Substitutions in a minibinder against a Sphingobacteriales fumarate hydratase

The target was fumarate hydratase from Sphingobacteriales.

Target sequence: MAKHAYLFILVLSVLAFSSCKFNPNLQGKGTERLQGVWEEDSVDYQDQKLQYSKHRFRFTCDSVYVTIQTFAKVNMYPDSCFNNGTWTEYAKGTYLTKQDTLILTATFTKSNFKQKISGCYRIGQYLPAFVIRKNTADSLYLESIQQHLQLKLTLKERTVCVQKPLN

Starting binder: GKEEKELRKFLKRQEDLMKQDIDFFLEAMANQIKNKFPGISLKTIAKFLKALRKLLFKQVKKFIKKQEKKQ

Backbone model:
Amino acid sequence: MAKHAYLFILVLSVLAFSSCKFNPNLQGKGTERLQGVWEEDSVDYQDQKLQYSKHRFRFTCDSVYVTIQTFAKVNMYPDSCFNNGTWTEYAKGTYLTKQDTLILTATFTKSNFKQKISGCYRIGQYLPAFVIRKNTADSLYLESIQQHLQLKLTLKERTVCVQKPLN
Amino acid sequence: GKEEKELRKFLKRQEDLMKQDIDFFLEAMANQIKNKFPGISLKTIAKFLKALRKLLFKQVKKFIKKQEKKQ
């Protein structure tokens, strides 16, 4: 048995693995089946709830833009923040999928998707995790891991990822 | 210095996340209260939850400030 041939093969294997590293100068492609604009048309049992939210996700490449509209029948906020029981929140960031899991790494923003440091509603990090229960051409069902809520979204607009340079 | 600035950013992030968890909890509680006590007025529910929210946010702020002083 050739010990030096065995060692040579091990060295070649290590070199092959180390040569596979890439740092592309482009935005990540994201997940193709998610590209587009998805929106909740209704929320299960919404008429029976005192407060509920409807989500809109825009996935473009590896970026996500989120709009969340909340409807409330009871005011648990300062009166100046209640806005007649309806308000909108915005977030942006990146996402990834791993098997059936969708994870967002985002931040709540102003309506123009710029940094928000104060206000009536949520600020700071928005880090939801979902199990993808259904992802067809026109339907996206997400189950929130943290909140045990199911979001049933429909496709509103399909997009194609055009990867941008990273700067 | 630089390390103190990073701690303040971390604690601010934690405060924001704790407040988000509180708001989600209160939303769930609101819906459960109506289901469990259908005769209760929405005004009573709102008054209770508003007071509870104010208290819980105060406790979060107090806790965060205490952690900041430990440095």
């Amino acid at each position: 048995m050739a010990k030096h041939a065995y060692l040579f093969i091990l060295v070649l294997s290590v070199l092959a693995f180390s040569s596979c590293k890439f740092n592309p100068n482009l935005q990540g492609k994201g997940t193709e089946r998610l590209q587009g604009v998805w929106e909740e048309d209704s929320v299960d049992y919404q008429d029976q709830k005192l407060q509920y939210s409807k989500h809109r996700f825009r996935f473009t490449c590896d970026s996500v833009y989120v709009t969340i509209q909340t409807f409330a029948k009871v005011n648990m906020y300062p009166d100046s923040c209640f806005n007649n029981g309806t308000w909108t929140e915005y977030a942006k960031g990146t996402y990834l999928t791993k098997q059936d899991t969708l994870i967002l790494t985002a931040t709540f923003t102003k309506s123009n998707f710029k940094q928000k440091i104060s206000g009536c509603y949520r600020i700071g990090q928005y880090l939801p995790a979902f199990v993808i229960r259904k992802n067809t051409a026109d339907s996206l069902y997400l189950e929130s891991i943290q909140q045990h809520l199911q979001l049933k979204l429909t496709l509103k607009e399909r997009t194609v990822c055009v990867q941008k340079p990273l700067n | 210095g630089k390390e103190e600035k990073e701690l303040r950013k971390f604690l601010k992030r934690q405060e924001d996340l704790m407040k988000q968890d509180i708001d989600f909890f209160l939303e769930a509680m609101a819906n459960q209260i109506k289901n469990k006590f259908p005769g209760i007025s929405l005004k009573t529910i709102a008054k209770f939850l508003k007071a509870l929210r104010k208290l819980l946010f105060k406790q979060v702020k107090k806790f965060i400030k205490k952690q900041e002083k430990k440095q």

All structures and binding outcomes here were computed, and none was measured.

The first candidate carried K34I and L49W, and its predicted affinity was far lower than that of the starting parent sequence. The binder's Lys34, in helix 1, had rested against target Leu50, and its Leu49, in helix 2, against target Met76. The binder settled into a different pose, where neither new side chain found a lasting contact.

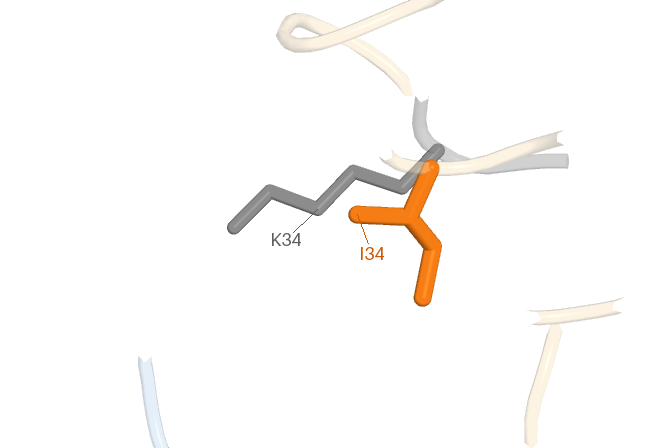
K34I with the old binder laid onto the new pose; old side chains are gray, new ones orange and target residues blue, though none is near enough to appear here. Here and below, any dashes link polar atoms that lie close in one sampled model; the text counts only contacts that most of the models share.

With D23E, F24N and N31Q, predicted affinity fell sharply. In helix 1, Asp23 had only grazed target Met76 and Tyr77, Phe24 had leaned on target Gln147, and Asn31 had touched target Lys49 while hydrogen bonding to the backbone of Leu50 and Gln51. No reliable pose emerged. Backbone hydrogen bonds need precise geometry, so glutamine's extra length was one possible cause.

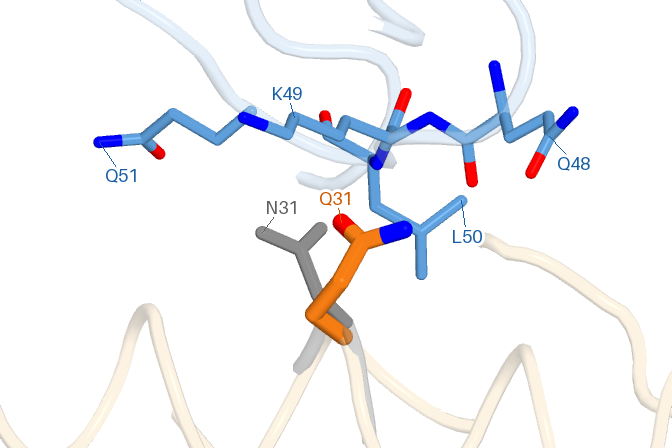
N31Q overlaid on the parent's pose, beside target Lys49, Leu50 and Gln51.

L42Y, L49V and R53I together were predicted to destabilize the complex greatly. All three lay in helix 2, where Leu42 had met target Leu50 and Val74, Leu49 had met Met76, and Arg53 had lain against Tyr77. The binder could not be placed with confidence, and the blame could not be divided.

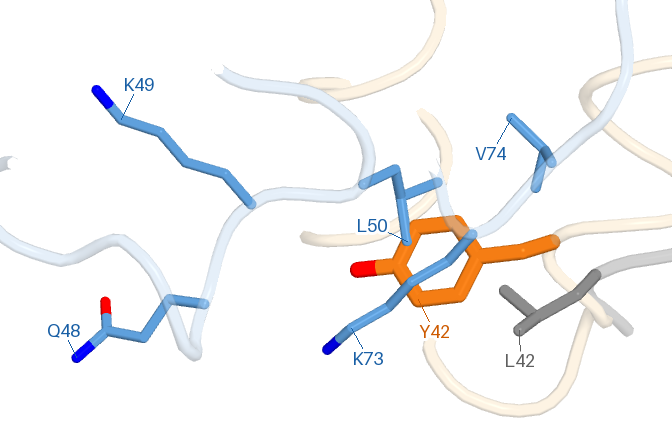
L42Y overlaid on the parent's pose, near target Leu50, Lys73 and Val74.

Predicted affinity was much lower for D16E, E27Q and L42V. The binder's Asp16 had sat against target Ile123 and Gly124, and its Glu27 had both contacted and hydrogen bonded to target Gln51. These substitutions lengthened the first side chain, neutralized the second and shortened the one beside target Val74. Each was chemically mild, yet the combination left no dependable pose.

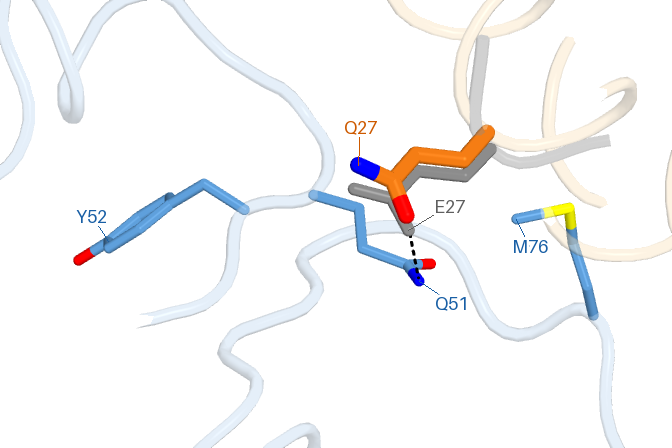
E27Q with target Gln51, Tyr52 and Met76.

The next candidate combined R13S, A46I and R53E, and predicted affinity dropped steeply. The binder's Arg13 had reached target Gln125, and its Ala46 had fitted against target Val74. The pose became uncertain. Isoleucine may have crowded Val74, and glutamate reversed the charge beside target Tyr77, but neither effect was isolated.

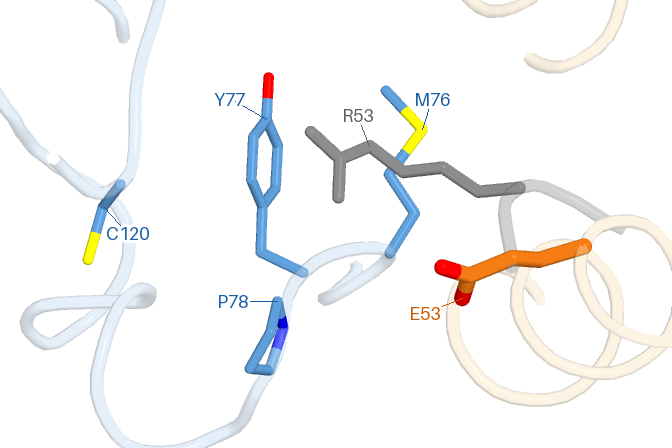
R53E overlaid on the parent's pose, near target Met76, Tyr77 and Pro78.

Pairing L26F with R53Q gave a far lower predicted affinity. The binder's Leu26 and Arg53 had contacted the neighboring target loop residues Met76 and Tyr77, respectively. The binder adopted another pose, in which neither replacement engaged the target consistently.

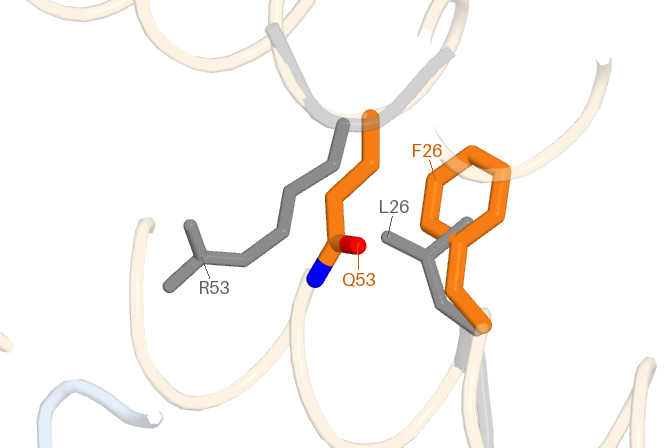
R53Q and L26F with the old binder laid onto the new pose, and no target residue close enough to draw.

A46N alone lowered predicted affinity. Asparagine did not keep alanine's contact with target Val74, and the pose shifted. The binder also lost the contacts of Asp16 with target Ile123, Leu42 with Val74, and Ile45 with Leu50. A larger, polar side chain probably fitted poorly against the nonpolar valine and displaced the helix.

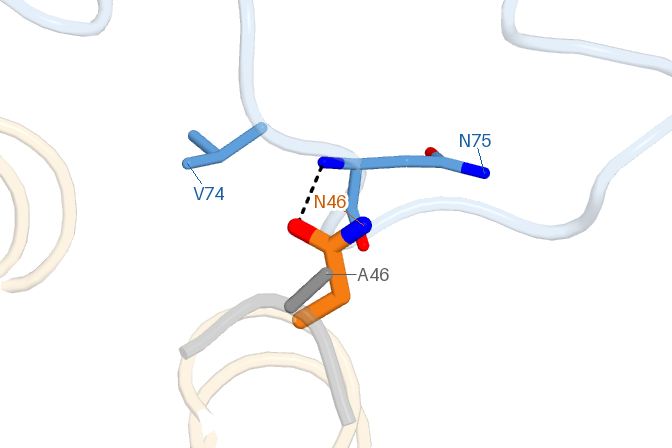
A46N beside target Val74 and Asn75.

A46G was predicted to destabilize the complex. Glycine only brushed target Val74 and Asn75, and the binder's Asn31 lost its hydrogen bond to the backbone of target Gln51. Together with the asparagine result, this suggested that alanine's methyl group was a good fit here. Glycine's weak preference for helices may have added to the cost.

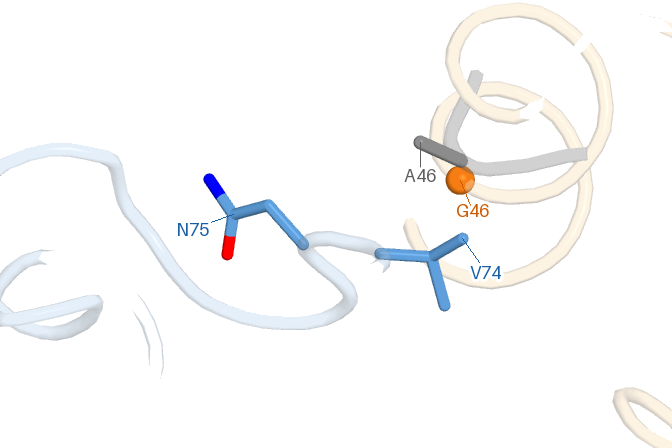
A46G beside target Val74 and Asn75.

For R53Q by itself, predicted affinity fell a long way, and no trustworthy pose remained. Arginine can lay its long chain and flat, charged tip along an aromatic ring such as that of target Tyr77, which the shorter, neutral glutamine presumably could not match. This substitution could have been enough to explain the earlier result with L26F.

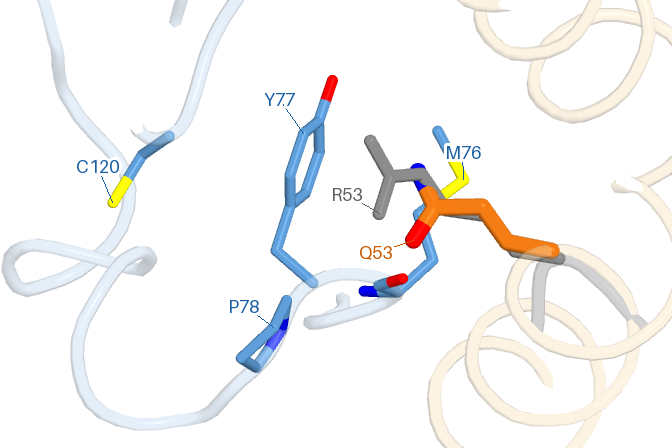
R53Q overlaid on the parent's pose, near target Met76, Tyr77 and Pro78.

Predicted affinity was lower with K12Q and L42F. The binder's Lys12 had made only a glancing contact with target Ile123, and glutamine made no stable one. Phe42 kept the contacts with target Leu50 and Val74 and added Lys73, but binder Asn31 lost its hydrogen bond to the Gln51 backbone. The bulkier ring may have nudged the binder away from that bond.

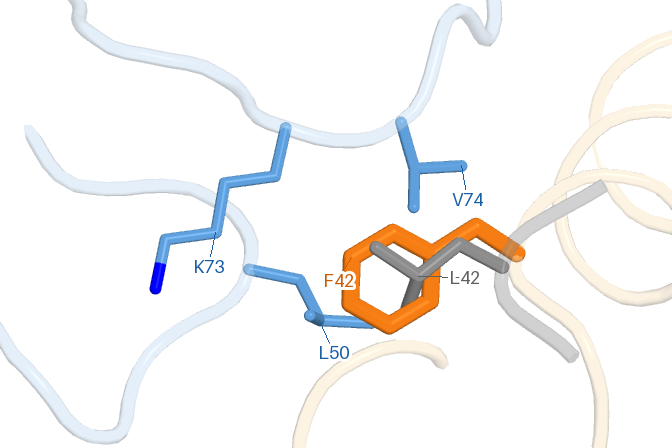
L42F with target Leu50, Lys73 and Val74.

The single substitution D16F was predicted to destabilize the complex severely. Aspartate had lain against target Ile123 and Gly124, whereas the phenylalanine variant had no convincing pose. Although an aromatic ring might seem a natural partner for isoleucine, there was probably too little room for one against this loop.

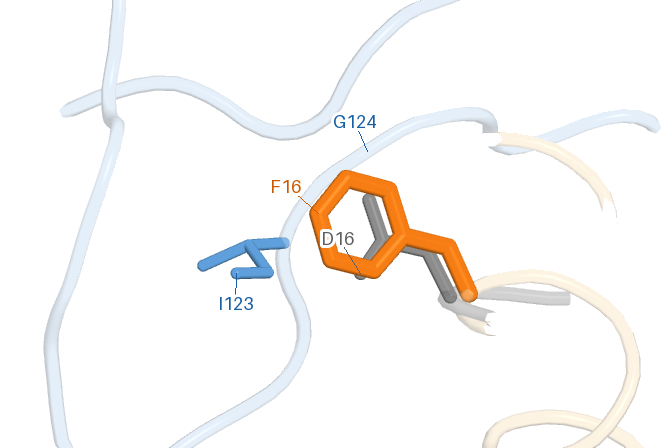
D16F beside target Ile123 and Gly124.

R13Q with L49F brought a large fall in predicted affinity. Glutamine replaced the long, charged binder side chain that had reached target Gln125, and phenylalanine replaced the leucine against target Met76. With no reliable pose, it was unclear which mattered.

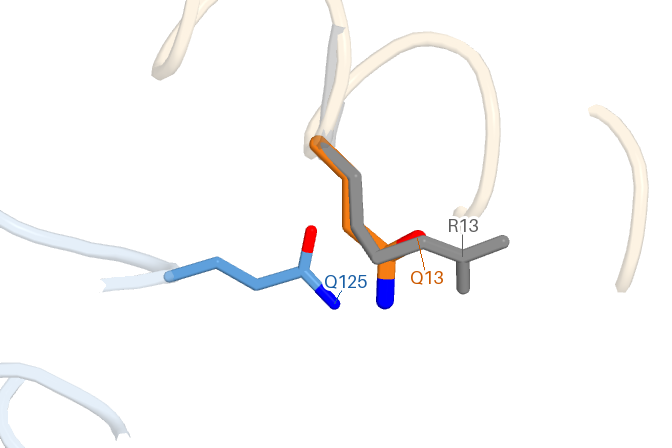
R13Q overlaid on the parent's pose, near target Gln125.

A candidate with R13Q, L26W and A30W had much lower predicted affinity and could not be positioned confidently. The binder's Leu26 had touched target Met76, and its Ala30 target Leu50. Tryptophans on successive turns of helix 1 may have overfilled that space, although R13Q, shared with the previous candidate, was also a suspect.

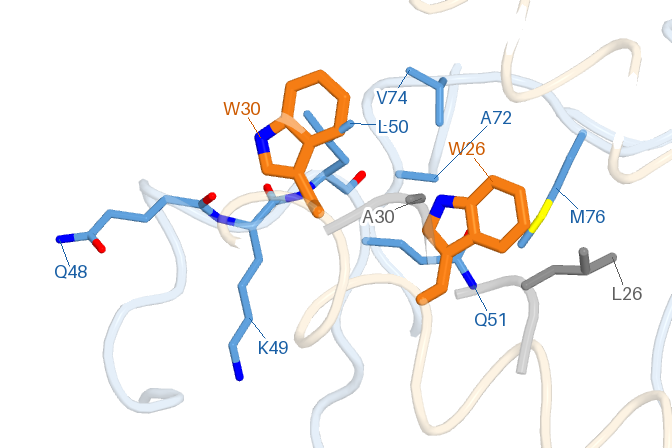
A30W and L26W overlaid on the parent's pose, near target Leu50, Gln51, Val74 and Met76.

Under Q20G and N31F, predicted affinity fell drastically. The binder's Gln20 had contacted target Arg122 and hydrogen bonded to the backbone of Ile123 and Gln125. Neither replacement had a side chain able to hydrogen bond, so the bonds from binder positions 20 and 31 were both forfeited, and no dependable pose was found.

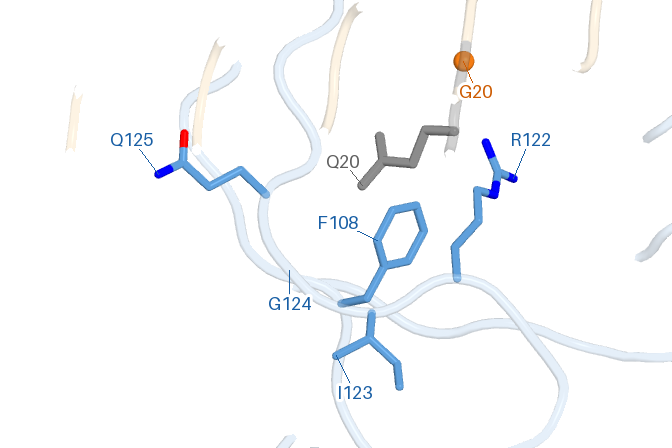
Q20G with target Phe108, Arg122, Ile123 and Gln125.

Q20F raised predicted affinity, and this candidate became the parent sequence. Phenylalanine gave up glutamine's backbone hydrogen bonds but stayed against target Arg122 and gained Phe108 and Tyr126. Burying a ring among those aromatic and cationic neighbors apparently more than repaid the loss.

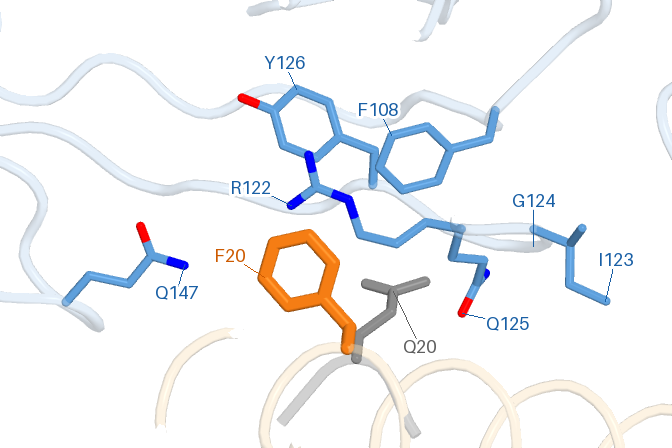
Q20F with target Phe108, Arg122 and Tyr126.

On that parent, F20N, F24D and L42A were predicted to stabilize the complex, and all were carried forward. Asn20 left target Phe108 and Tyr126, kept Arg122 and restored a hydrogen bond to the Ile123 backbone. Asp24 exchanged phenylalanine's contacts with target Gln147 and Leu149 for a salt bridge to Arg122, while Ala42 only skimmed target Leu50 and Val74. Elsewhere, binder Leu17 met target Gln125 and binder Lys50 hydrogen bonded to the Tyr77 backbone, as binder Leu26 and Arg53 lost contact with Met76. The new polar pairings plausibly outweighed the lost packing, but no single substitution could be credited.

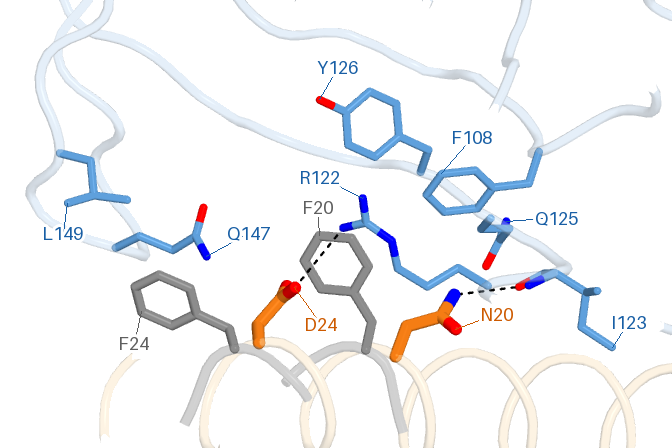
F20N and F24D with target Phe108, Arg122, Ile123 and Gln147.

Predicted affinity was far below the new parent's with D24N, A42V and A46I, and the pose was uncertain. Asparagine removed the charge that had paired with target Arg122, while two branched side chains replaced the alanines near target Val74. Lost charge, crowding or both could have been responsible.

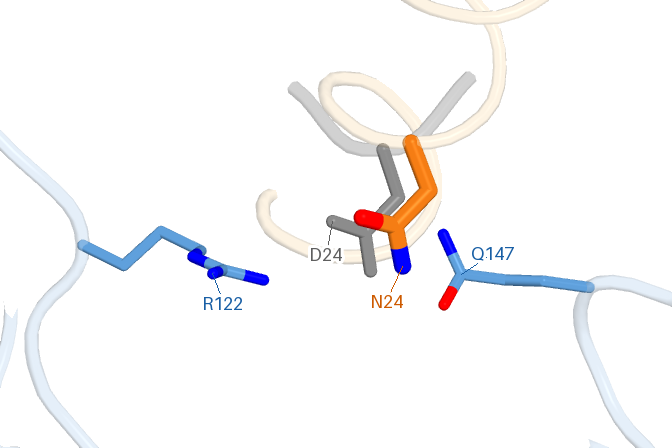
D24N beside target Arg122 and Gln147.

A30V, N31T and R53W were predicted to destabilize the complex markedly. They added bulk beside target Leu50, replaced the asparagine bonded to the Leu50 and Gln51 backbone, and removed the arginine on target Tyr77. No credible pose resulted. The loss of binder Arg53 had been costly on its own before and may have been again.

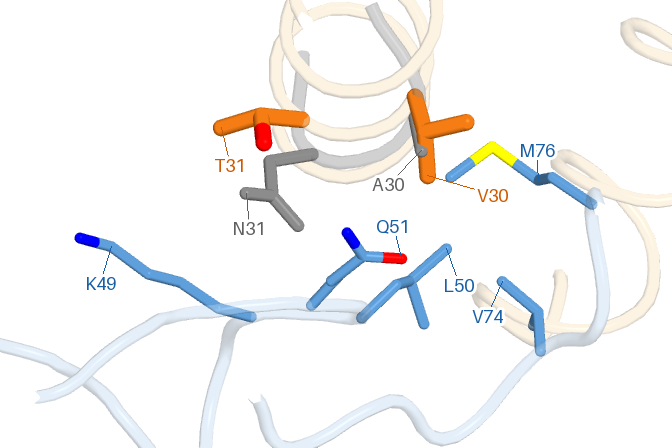
N31T and A30V overlaid on the parent's pose, near target Lys49, Leu50 and Gln51.

With D16N and L49F, predicted affinity rose, and both were kept. Asn16, about the size of aspartate, held on to target Ile123 but not Gly124, and Phe49 lay against target Met76 as leucine had. Binder Ala42 now pressed on target Val74, and binder Lys50 traded its backbone hydrogen bond with Tyr77 for packing against that residue. Aromatic rings often pair well with methionine, but the contacts did not clearly explain the gain. L49F had earlier accompanied a large fall, so its effect probably depended on its partner substitution or the parent sequence.

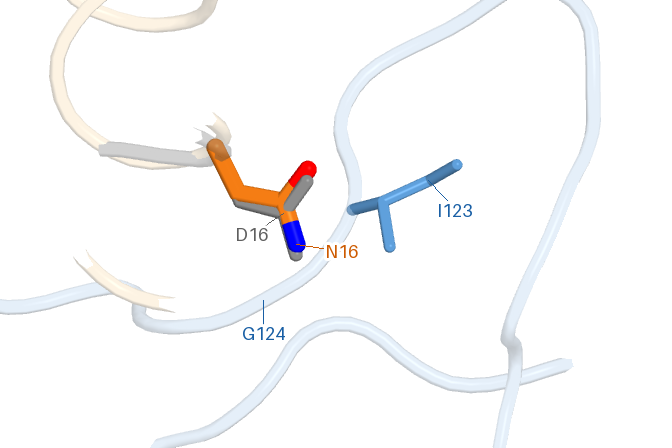
D16N beside target Ile123 and Gly124.

That candidate was the best overall, with a confidently modelled interface and far higher predicted affinity than the start. It carried D16N, Q20N, F24D, L42A and L49F.

Final binder: GKEEKELRKFLKRQENLMKNDIDDFLEAMANQIKNKFPGISAKTIAKFFKALRKLLFKQVKKFIKKQEKKQ

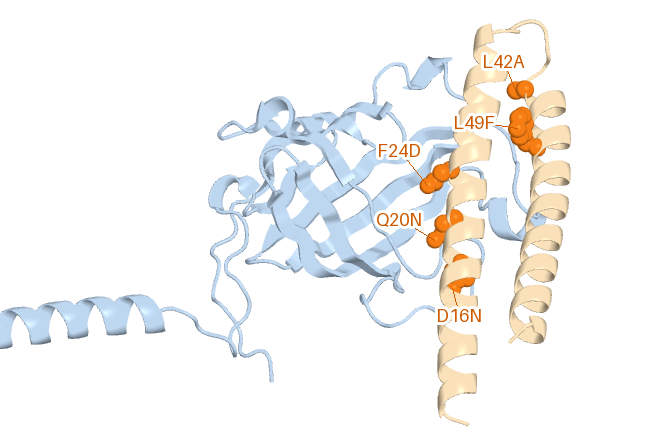
The final complex, with the target pale blue, the binder pale orange and side chains that differ from the start as orange spheres.

The predictions favored a binder that engaged three patches of this target. Around target Arg122 to Gln125, they favored a compact polar residue at binder position 16, Asn20 bonded to the Ile123 backbone, and Asp24, which in the final model paired with Arg122 and hydrogen bonded to Gln147. Phenylalanine at 20 offered an aromatic alternative. At target Lys49 to Gln51, the best model kept binder Glu27 and Asn31 for hydrogen bonds, with Lys34 and Ile45 against Leu50, though none was tested alone.

Along target Val74 to Asp79, the predictions favored alanines at binder positions 42 and 46 against Val74, Ala30 and Phe49 against Met76, Lys50 in a salt bridge with Asp79, and Arg53 on Tyr77. The clearest things to avoid were phenylalanine at 16, asparagine or glycine at 46, and glutamine at 53. Replacing binder Arg13 or Asn31, or enlarging Leu26 or Ala30, always accompanied much lower predicted affinity, but only in combination with other substitutions.